# Shaping a minibinder against serine acetyltransferase

The target is serine acetyltransferase from a Rhodobiaceae bacterium.

Target sequence: MIFNVNKNANGVFVNKKTYGNDLWDIITKEAERLKSSDPELEDFLEKNIFSFDNLFDSVTDVLTNKLSDKEDSVSSLRELISKALSSKIIQLSIEEDINSVFEKDPACRYYYQPLLFFKGFQALQAHRVANYYWKKKIGTSLFIQSKVSELFNIDIHPAAKIGKGIMIDHASGLVIGETAEVGDDCSIFHGVSLGGIGSEVYDRHPKVGKNVLLAANSTILGNIKIGDNVKIGAGSVVINDIPENSTAVGVPARILKE

Starting binder: SAARFLEAILKRMERVFSDNPSTLAKAIRILQRFASSRGNRERQEQYKSELISFYERGDGGRNKESTRRFEALLEALARALR

Backbone model:
Amino acid sequence: MIFNVNKNANGVFVNKKTYGNDLWDIITKEAERLKSSDPELEDFLEKNIFSFDNLFDSVTDVLTNKLSDKEDSVSSLRELISKALSSKIIQLSIEEDINSVFEKDPACRYYYQPLLFFKGFQALQAHRVANYYWKKKIGTSLFIQSKVSELFNIDIHPAAKIGKGIMIDHASGLVIGETAEVGDDCSIFHGVSLGGIGSEVYDRHPKVGKNVLLAANSTILGNIKIGDNVKIGAGSVVINDIPENSTAVGVPARILKE
Amino acid sequence: SAARFLEAILKRMERVFSDNPSTLAKAIRILQRFASSRGNRERQEQYKSELISFYERGDGGRNKESTRRFEALLEALARALR
Repeated sequence: MIFNVNKNANGVFVNKKTYGNDLWDIITKEAERLKSSDPELEDFLEKNIFSFDNLFDSVTDVLTNKLSDKEDSVSSLRELISKALSSKIIQLSIEEDINSVFEKDPACRYYYQPLLFFKGFQALQAHRVANYYWKKKIGTSLFIQSKVSELFNIDIHPAAKIGKGIMIDHASGLVIGETAEVGDDCSIFHGVSLGGIGSEVYDRHPKVGKNVLLAANSTILGNIKIGDNVKIGAGSVVINDIPENSTAVGVPARILKE
Repeated sequence: SAARFLEAILKRMERVFSDNPSTLAKAIRILQRFASSRGNRERQEQYKSELISFYERGDGGRNKESTRRFEALLEALARALR
């Protein structure tokens, strides 16, 4: 067993975040070791990792291949994705997302896993492209949203404002509404819904702070505020503001002792 | 107020479905769709009927008064959300 340089044998993050060329170098070195152990994957790794000089060209290729339909009906899809991923803000977000998954997910033993194998990470990067085009090429944004929903069962509205360093884990059944906001460093599990209630036409979805845990199948309803460092228990339904540094559980959710 | 009716509805659903978290999750999804259906009376009635059916099955059909109160709460919520 090859230990990951940034995690101990128990999968606990033991090193600092990695960026830029250093991050891509780690991914490439891990992929070389994977090729040596699993030579059957050589063509797959060549196609997805070794043929690229940087992370963002690899992400562009992964997303292009995932989002393409069988008719190849969007001939400029790669160019659209590549242009969005030339944004330095999006580039930093992608790097923060990889670091967050590696730090927080014990099953993430290698830096190549989010990029190559984790559909939550892939869907999030597709959303960042859709968000980039939301006010520029609305049709492109809607196309990407539709393909992500079809492929991953993950429905994130292109207008949703999602911070960096996000871990979306398992992911199936995730719904994030048009006016939702999610701060940096959040963890979001499968079946989570950031949804609206009532007759509000505009600002109707939750505002989630930084470093929030939205556990599996939790439902947050309405234009309410979830404070920083909040933990929402699995299966909970939140209908009221939750102050920072709290844990809330239940249906309806109640705040546990601090 | 809408929040009070929603809270009462959620408490009843949690009690009825306490043994079946996956069914509770489905019922919550239906409630969300019901609450978001303002301006579409036909769709809103459809979700209400579906939710009442879920509630009755969870309660084993044993208490029609409980079902009537649940329906009244859904109707009150719909009025409060207009």

All structures and binding outcomes here come from computation, and none has been measured.

## Round 1: Leu24Glu/Ile28Leu/Arg38Met

Here Leu24Glu/Ile28Leu/Arg38Met sharply lowers predicted binding relative to the starting design, which remains the baseline.

In that design, binder Leu24 rests against target Val251, and Ile28, also on helix 2, against target Thr219 and Val237. The binder's loop residue Arg38 hydrogen-bonds to target Ser199. The variant cannot be placed reliably, so its contacts are unknown. A charged glutamate beside a nonpolar valine is one plausible cost, and methionine cannot replace arginine's hydrogen bond.

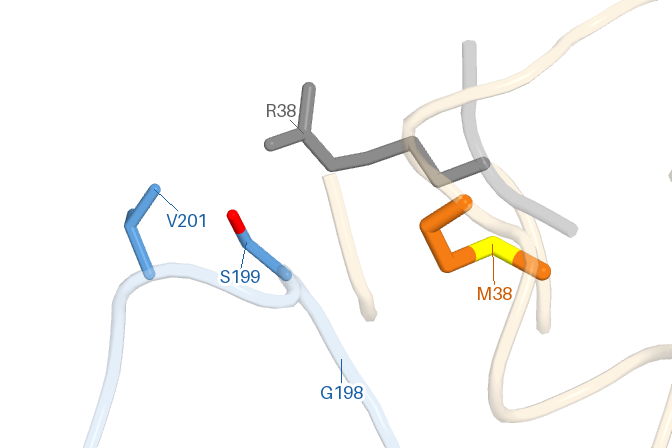
Arg38Met near target Gly198, Ser199 and Val201, with the old side chain gray, the new one orange and target residues blue. Dashes in these pictures mark polar contacts in a single prediction; only those that persist from model to model count as bonds in the text.

## Round 2: Arg29Ser/Gln32Met

With Arg29Ser/Gln32Met in place, the target is predicted to be engaged far less well than by the baseline, and the pair is dropped.

Both helix 2 residues originally hydrogen-bond to target Ser193. Binder Arg29 also bonds to the backbone of target Gly191, while Gln32 lies against target Leu221. No dependable pose emerges for the variant. Serine is probably too short to reach arginine's partners, and methionine lacks glutamine's amide, so Ser193 may lose both bonds at once.

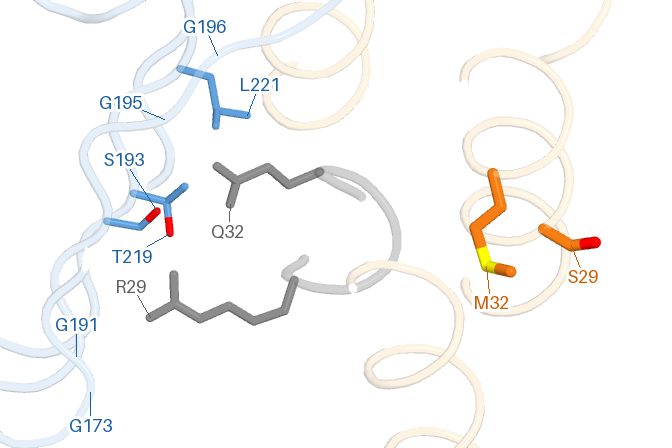
Arg29Ser/Gln32Met overlaid on the baseline pose, near target Gly191, Ser193, Thr219 and Leu221.

## Round 3: Leu10Phe/Gln32Leu

For Leu10Phe/Gln32Leu, predicted affinity goes steeply down, so the baseline stands.

Binder Leu10, on helix 1, nestles among target Val237, Ile239, Val251 and Pro252. Phenylalanine is suitably hydrophobic, but its rigid ring may not fit there. Leucine at binder position 32 cannot hydrogen-bond to target Ser193. With the variant's position uncertain, either change could be responsible.

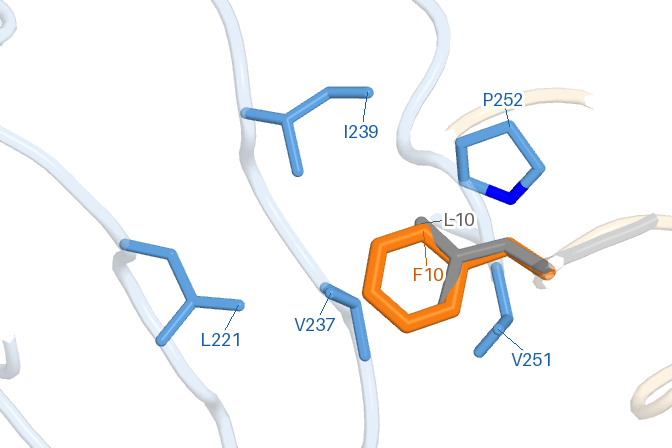
Leu10Phe overlaid on the baseline pose, among target Leu221, Val237, Ile239, Val251 and Pro252.

## Round 4: Leu24Val/Arg38Leu

Adding Leu24Val/Arg38Leu should leave binding about the same, according to the prediction. The baseline is kept.

Binder Val24 still contacts target Val251, but Leu38 only grazes target Ser199, and the backbone hydrogen bond between binder Ala35 and target Gly198 disappears. Contacts gained elsewhere may compensate: binder Pro21 meets target Gly235, Ile28 meets target Leu221, and Arg29 bonds to the backbone of target Gly173. The bond from Arg38 thus appears dispensable, at least in this combination.

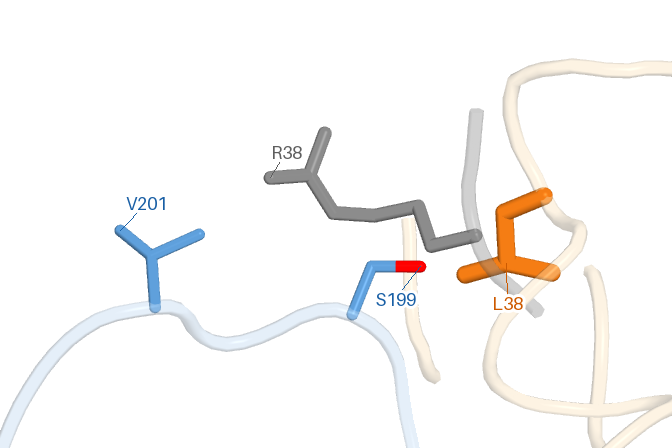
Arg38Leu beside target Ser199 and Val201.

## Round 5: Leu6Lys/Leu10Val/Glu14Gln

Leu6Lys/Leu10Val/Glu14Gln gives a worse predicted binder and is not carried forward.

All three lie on helix 1, and the pose shifts. Binder Lys6 keeps leucine's contact with target Ile239, adds Ile197, and hydrogen-bonds to the backbones of Leu221 and Ile239. Binder Gln14 touches target Val251 as glutamate did. The smaller Val10, however, retains only target Val237, and the binder's bonds to target Gly198 and Ser199 are lost. The new hydrogen bonds apparently do not make up for a poorly filled hydrophobic patch and a loosened loop.

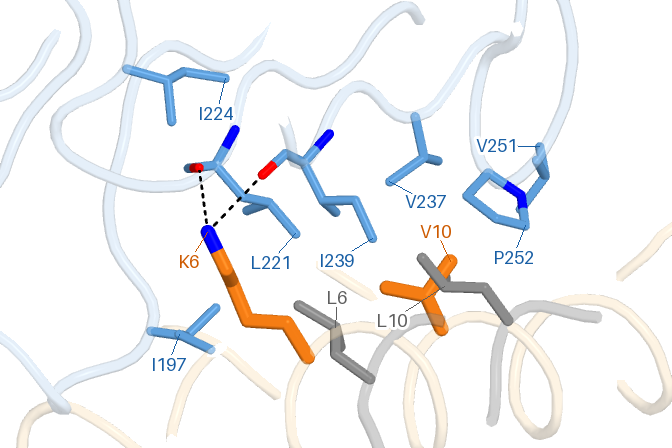
Leu10Val and Leu6Lys near target Ile197, Leu221, Val237, Ile239, Val251 and Pro252.

## Round 6: Leu10Ile/Arg29Leu

The predicted effect of Leu10Ile/Arg29Leu on binding is strongly unfavorable, and both changes are discarded.

The model finds no convincing placement. Isoleucine matches leucine in size but branches closer to the backbone, which could spoil the fit of binder position 10 against target Val237 and its neighbors. Binder Leu29 has no side-chain donor for target Gly191 or Ser193, which might alone explain the decline.

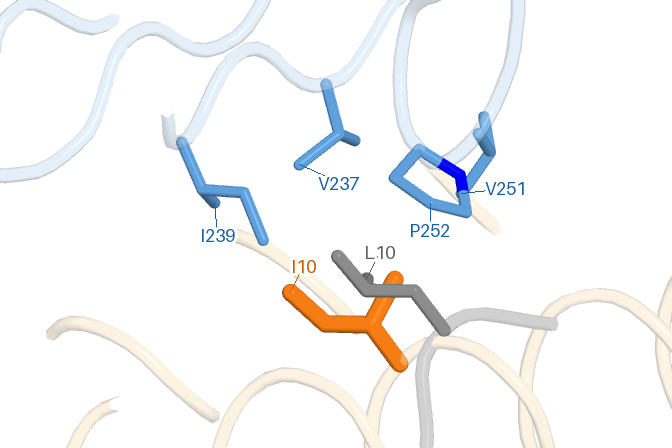
Leu10Ile among target Val237, Ile239, Val251 and Pro252.

## Round 7: Arg29Leu/Leu81Lys

Here Arg29Leu/Leu81Lys greatly lowers predicted binding, leaving the baseline unchanged.

Binder Leu81, on helix 4, originally sits against target Gly198, and lysine brings a charge to that contact. The variant has no reliable pose. Arg29Leu is common to this round and the previous one, which casts suspicion on removing the donor that serves target Gly191 and Ser193, although it is never tested alone.

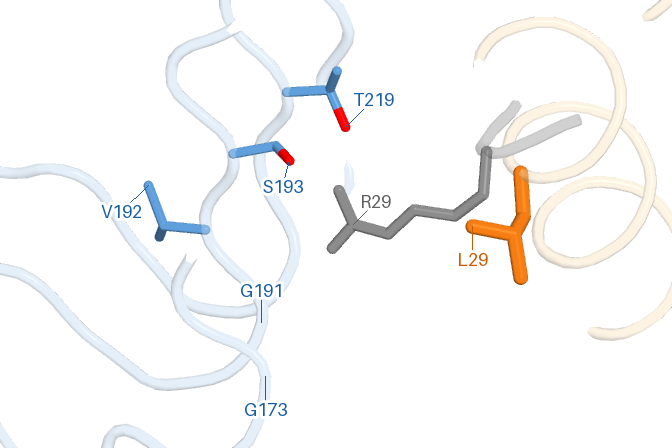
Arg29Leu near target Gly173, Gly191, Val192, Ser193 and Thr219.

## Round 8: Leu6Ile/Ser36Pro/Arg82Glu

With Leu6Ile/Ser36Pro/Arg82Glu in place, the target is predicted to be engaged less well than by the baseline, which stays.

Binder Ile6 contacts target Ile197 as well as Ile239, and the terminal position 82 makes no lasting contact in either form. Binder Pro36, like serine, only skims the target loop, but the bonds from binder Ala35 to target Gly198 and from Arg38 to target Ser199 vanish. Proline restricts the backbone and lacks an amide hydrogen, so it may distort this end of helix 2.

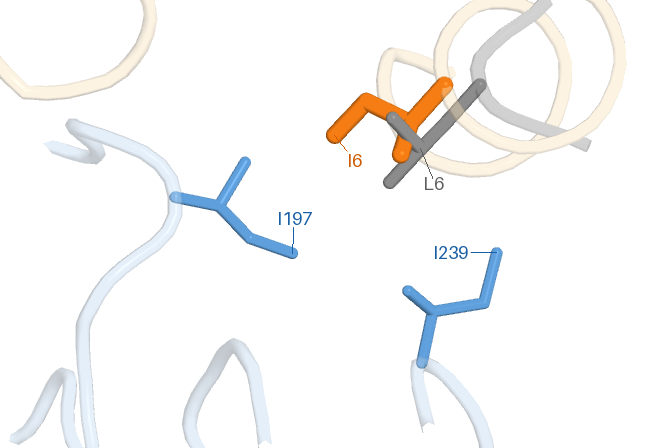
Leu6Ile beside target Ile197 and Ile239.

## Round 9: Ala3Val/Leu24His/Arg82Glu

For Ala3Val/Leu24His/Arg82Glu, predicted affinity goes down, and the set is rejected.

In the baseline, binder Ala3 brushes target Ile239, Leu24 contacts target Val251, and Arg82 has no stable partner. Polar histidine may suit Val251 less than leucine or valine does, but the variant's pose is too uncertain for contacts to explain the result.

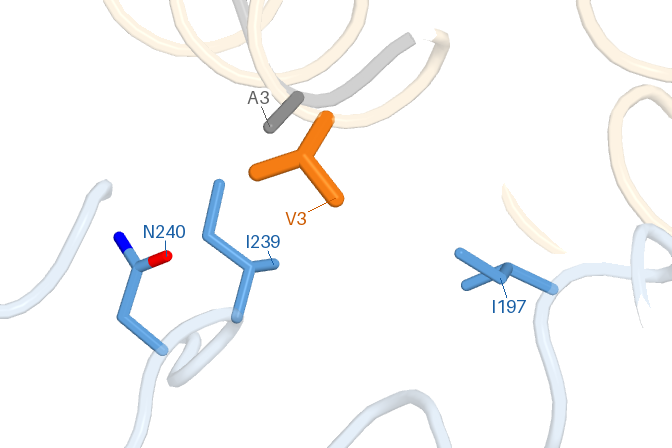
Ala3Val near target Ile197, Ile239 and Asn240.

## Round 10: Arg29Lys/Glu71Asp

Adding Arg29Lys/Glu71Asp should make binding tighter, by prediction, and this variant becomes the baseline.

Binder Lys29 only lightly touches target Gly191, Ser193 and Thr219, without arginine's hydrogen bonds. Position 71, on the binder's helix 4, has no persistent target contact before or after. The contacts therefore do not explain the gain. Unlike serine or leucine, lysine preserves a long, positively charged side chain, which may be what this site needs.

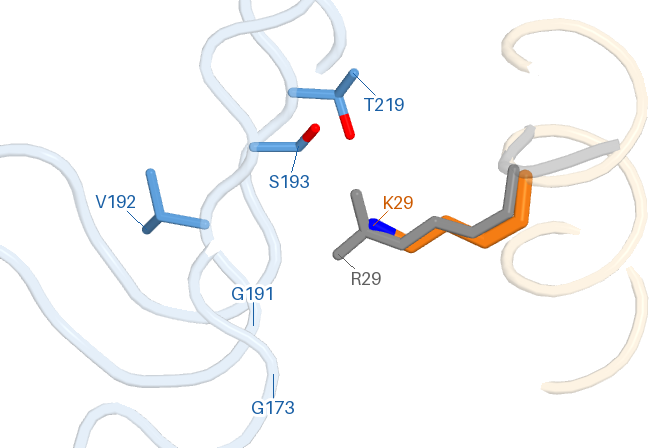
Arg29Lys near target Gly173, Gly191, Val192, Ser193 and Thr219.

## Round 11: Leu6Trp/Lys11Leu/Arg38Gln

Leu6Trp/Lys11Leu/Arg38Gln gives a much worse predicted binder, so the round 10 baseline holds.

In that baseline, binder Leu6 contacts target Ile239, and Arg38 lies along target Gly198 and Ser199. Binder Lys11 rests on target Pro252, close to the like charge of Arg254. Leucine would remove that repulsion, yet the variant finds no trustworthy pose. Crowding by the bulky Trp6 is a possible cause.

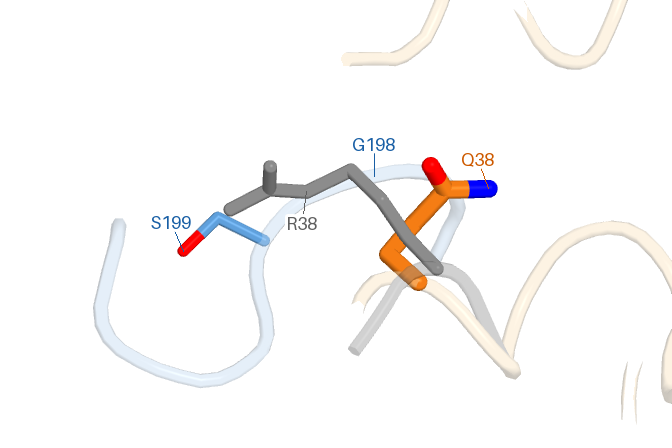
Arg38Gln overlaid on the baseline pose, beside target Gly198 and Ser199.

## Round 12: Leu10Ile/Leu24Phe/Gln32Glu

The predicted effect of Leu10Ile/Leu24Phe/Gln32Glu is highly unfavorable, and none of the three is kept.

The variant cannot be positioned with confidence. Binder Ile10 again reshapes a central hydrophobic contact, and Phe24 adds bulk where leucine now just grazes target Val251. Binder Glu32 keeps glutamine's shape, but loses its donor group and brings a charge next to target Ser193 and Leu221. Partly burying that charge could be costly.

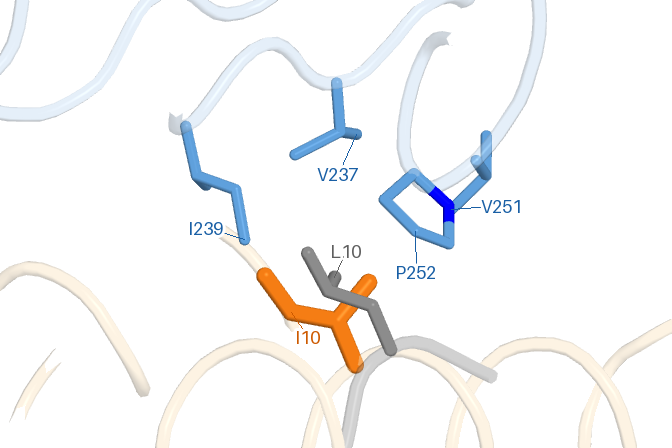
Leu10Ile facing target Val237, Ile239, Val251 and Pro252.

## Round 13: Ala2Glu/Ser36Glu

Here Ala2Glu/Ser36Glu lowers predicted binding, and the baseline is retained.

Binder Ala2 has no regular partner, whereas Glu2 reaches target Ile197 and comes close to target Glu200. The two negative charges probably repel. Binder Glu36 only brushes target Gly195 and Gly196, much as serine brushes Gly196, and the backbone bond from binder Ala35 to target Gly198 is lost.

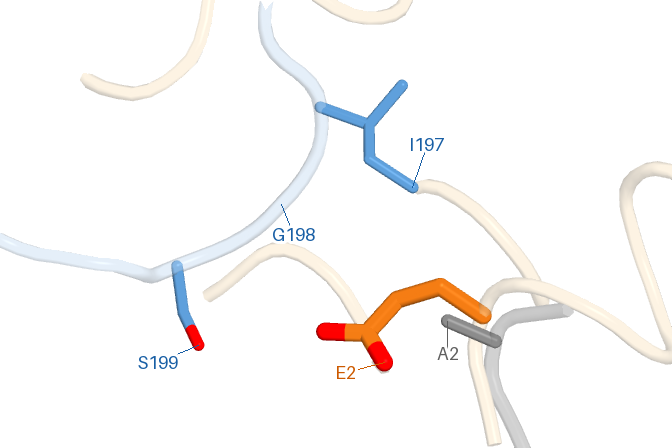
Ala2Glu near target Ile197, Gly198 and Ser199.

## Round 14: Glu7Lys/Glu14Arg/Ala35Leu

With Glu7Lys/Glu14Arg/Ala35Leu in place, the target is predicted to be engaged much less well than by the baseline, so these changes are set aside.

Binder position 7 stays at the fringe of target Ile239 and Pro252, while Arg14 trades glutamate's packing on target Val251 for a bond to its backbone. Binder Leu35 still contacts target Ile197 but loses alanine's backbone bond to Gly198. Elsewhere, binder Lys11 leaves target Pro252 and Ile28 leaves target Val251, while Leu6, Leu24 and Lys29 gain contacts. This reshuffling does not readily explain so large a drop. Added positive charge on helix 1, which passes near target Arg254, may contribute.

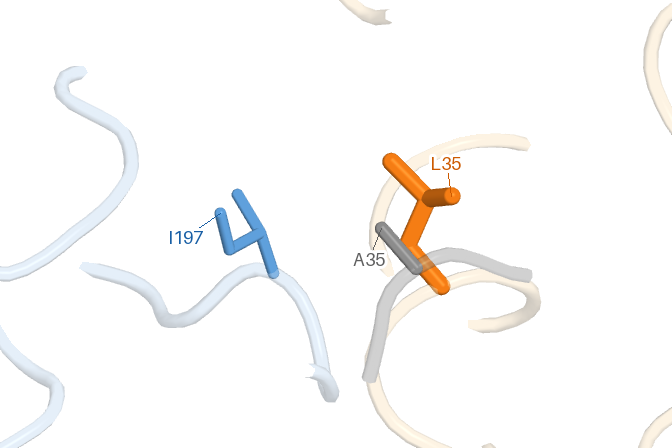
Ala35Leu beside target Ile197.

## Round 15: Ala3Arg/Ala25Gln/Ser36Glu

For Ala3Arg/Ala25Gln/Ser36Glu, predicted affinity goes steeply up, and this variant becomes the baseline.

Binder Ala3 only skims target Ile239 and Asn240. Arg3 lies against target Ile197, forms a salt bridge with Glu200, and hydrogen-bonds to the backbone of Ile239. Arginine suits this spot because its hydrocarbon stem can cover a nonpolar surface while its charged tip serves polar partners.

On helix 2, binder Gln25 just reaches target Asn217, and Glu36 now contacts target Gly196 and bonds to its backbone. Binder Leu6 picks up target Ile197 as Ala35 releases it, Leu81 gains target Ser199, and Lys11 is no longer close to target Arg254.

Ser36Glu also appears in round 13, so its contribution may depend on its companions. Opposite charges near target Glu200 offer an attractive explanation for the contrast, but no variant isolates Arg3.

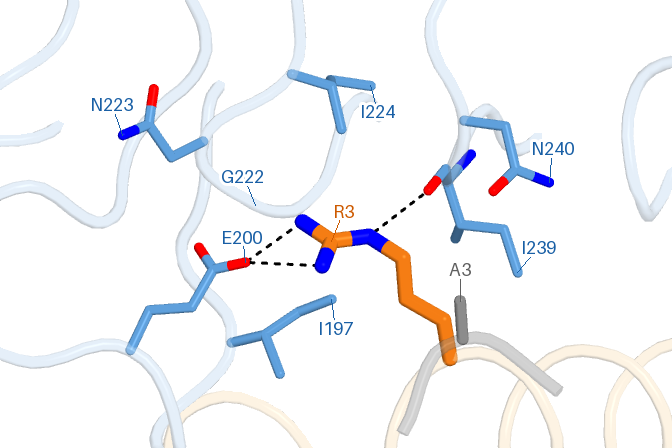
Ala3Arg near target Ile197, Glu200, Ile239 and Asn240.

## Round 16: Glu7Arg/Ser37Ala

Adding Glu7Arg/Ser37Ala should make binding weaker, by prediction, and the pair is not adopted.

Binder Arg7 hydrogen-bonds to target Asn240, where glutamate only brushes Ile239 and Pro252. In the binder's loop, Ala37 gives up serine's faint contact with target Gly198, while Leu81 gains target Ile197. These contacts do not account for the decline. As in round 14, a positive charge at binder position 7 accompanies a poorer prediction.

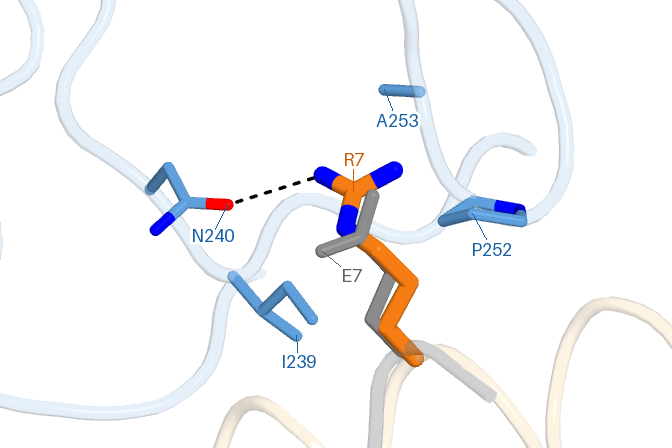
Glu7Arg near target Ile239, Asn240, Pro252 and Ala253.

## What this target wants

The best design is the round 15 variant, carrying Ala3Arg/Ala25Gln/Arg29Lys/Ser36Glu/Glu71Asp. It is predicted to bind far better than the start, with a confidently modelled interface.

Final binder: SARRFLEAILKRMERVFSDNPSTLQKAIKILQRFAESRGNRERQEQYKSELISFYERGDGGRNKESTRRFDALLEALARALR

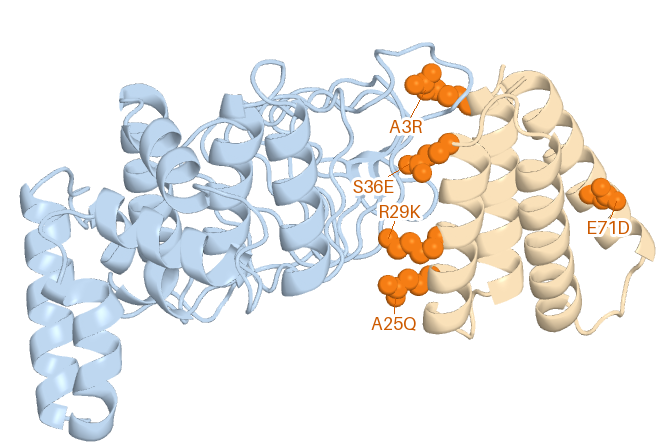
The whole final complex, with the target pale blue, the binder pale orange and side chains that differ from the start as orange spheres.

The predictions favor medium-sized aliphatic side chains against the target's hydrophobic surface. Binder Leu10 fits among target Val237, Ile239, Val251 and Pro252, flanked by binder Leu6 and Ile28, with Lys11 and Glu14 at the rim. Every variant replacing Leu6 or Leu10 fares worse, though always alongside other changes.

Around target Ser193, they favor long side chains that donate hydrogen bonds. In the final model, binder Lys29 bonds to target Ser193 and the Gly191 backbone, while Gln32 bonds to Ser193 and lies against Thr219 and Leu221.

At the target loop from Gly196 to Glu200, they favor binder Arg3 for its complementary charge, with Ala35 and Glu36 bonding to the exposed target backbone and Arg38 and Leu81 resting alongside.

With the caution that no change is tested singly, the predictions argue against acidic residues near target Glu200, aromatic bulk at binder positions 6 and 10, nonpolar residues at 29 and 32, proline at 36, and positive charge at 7.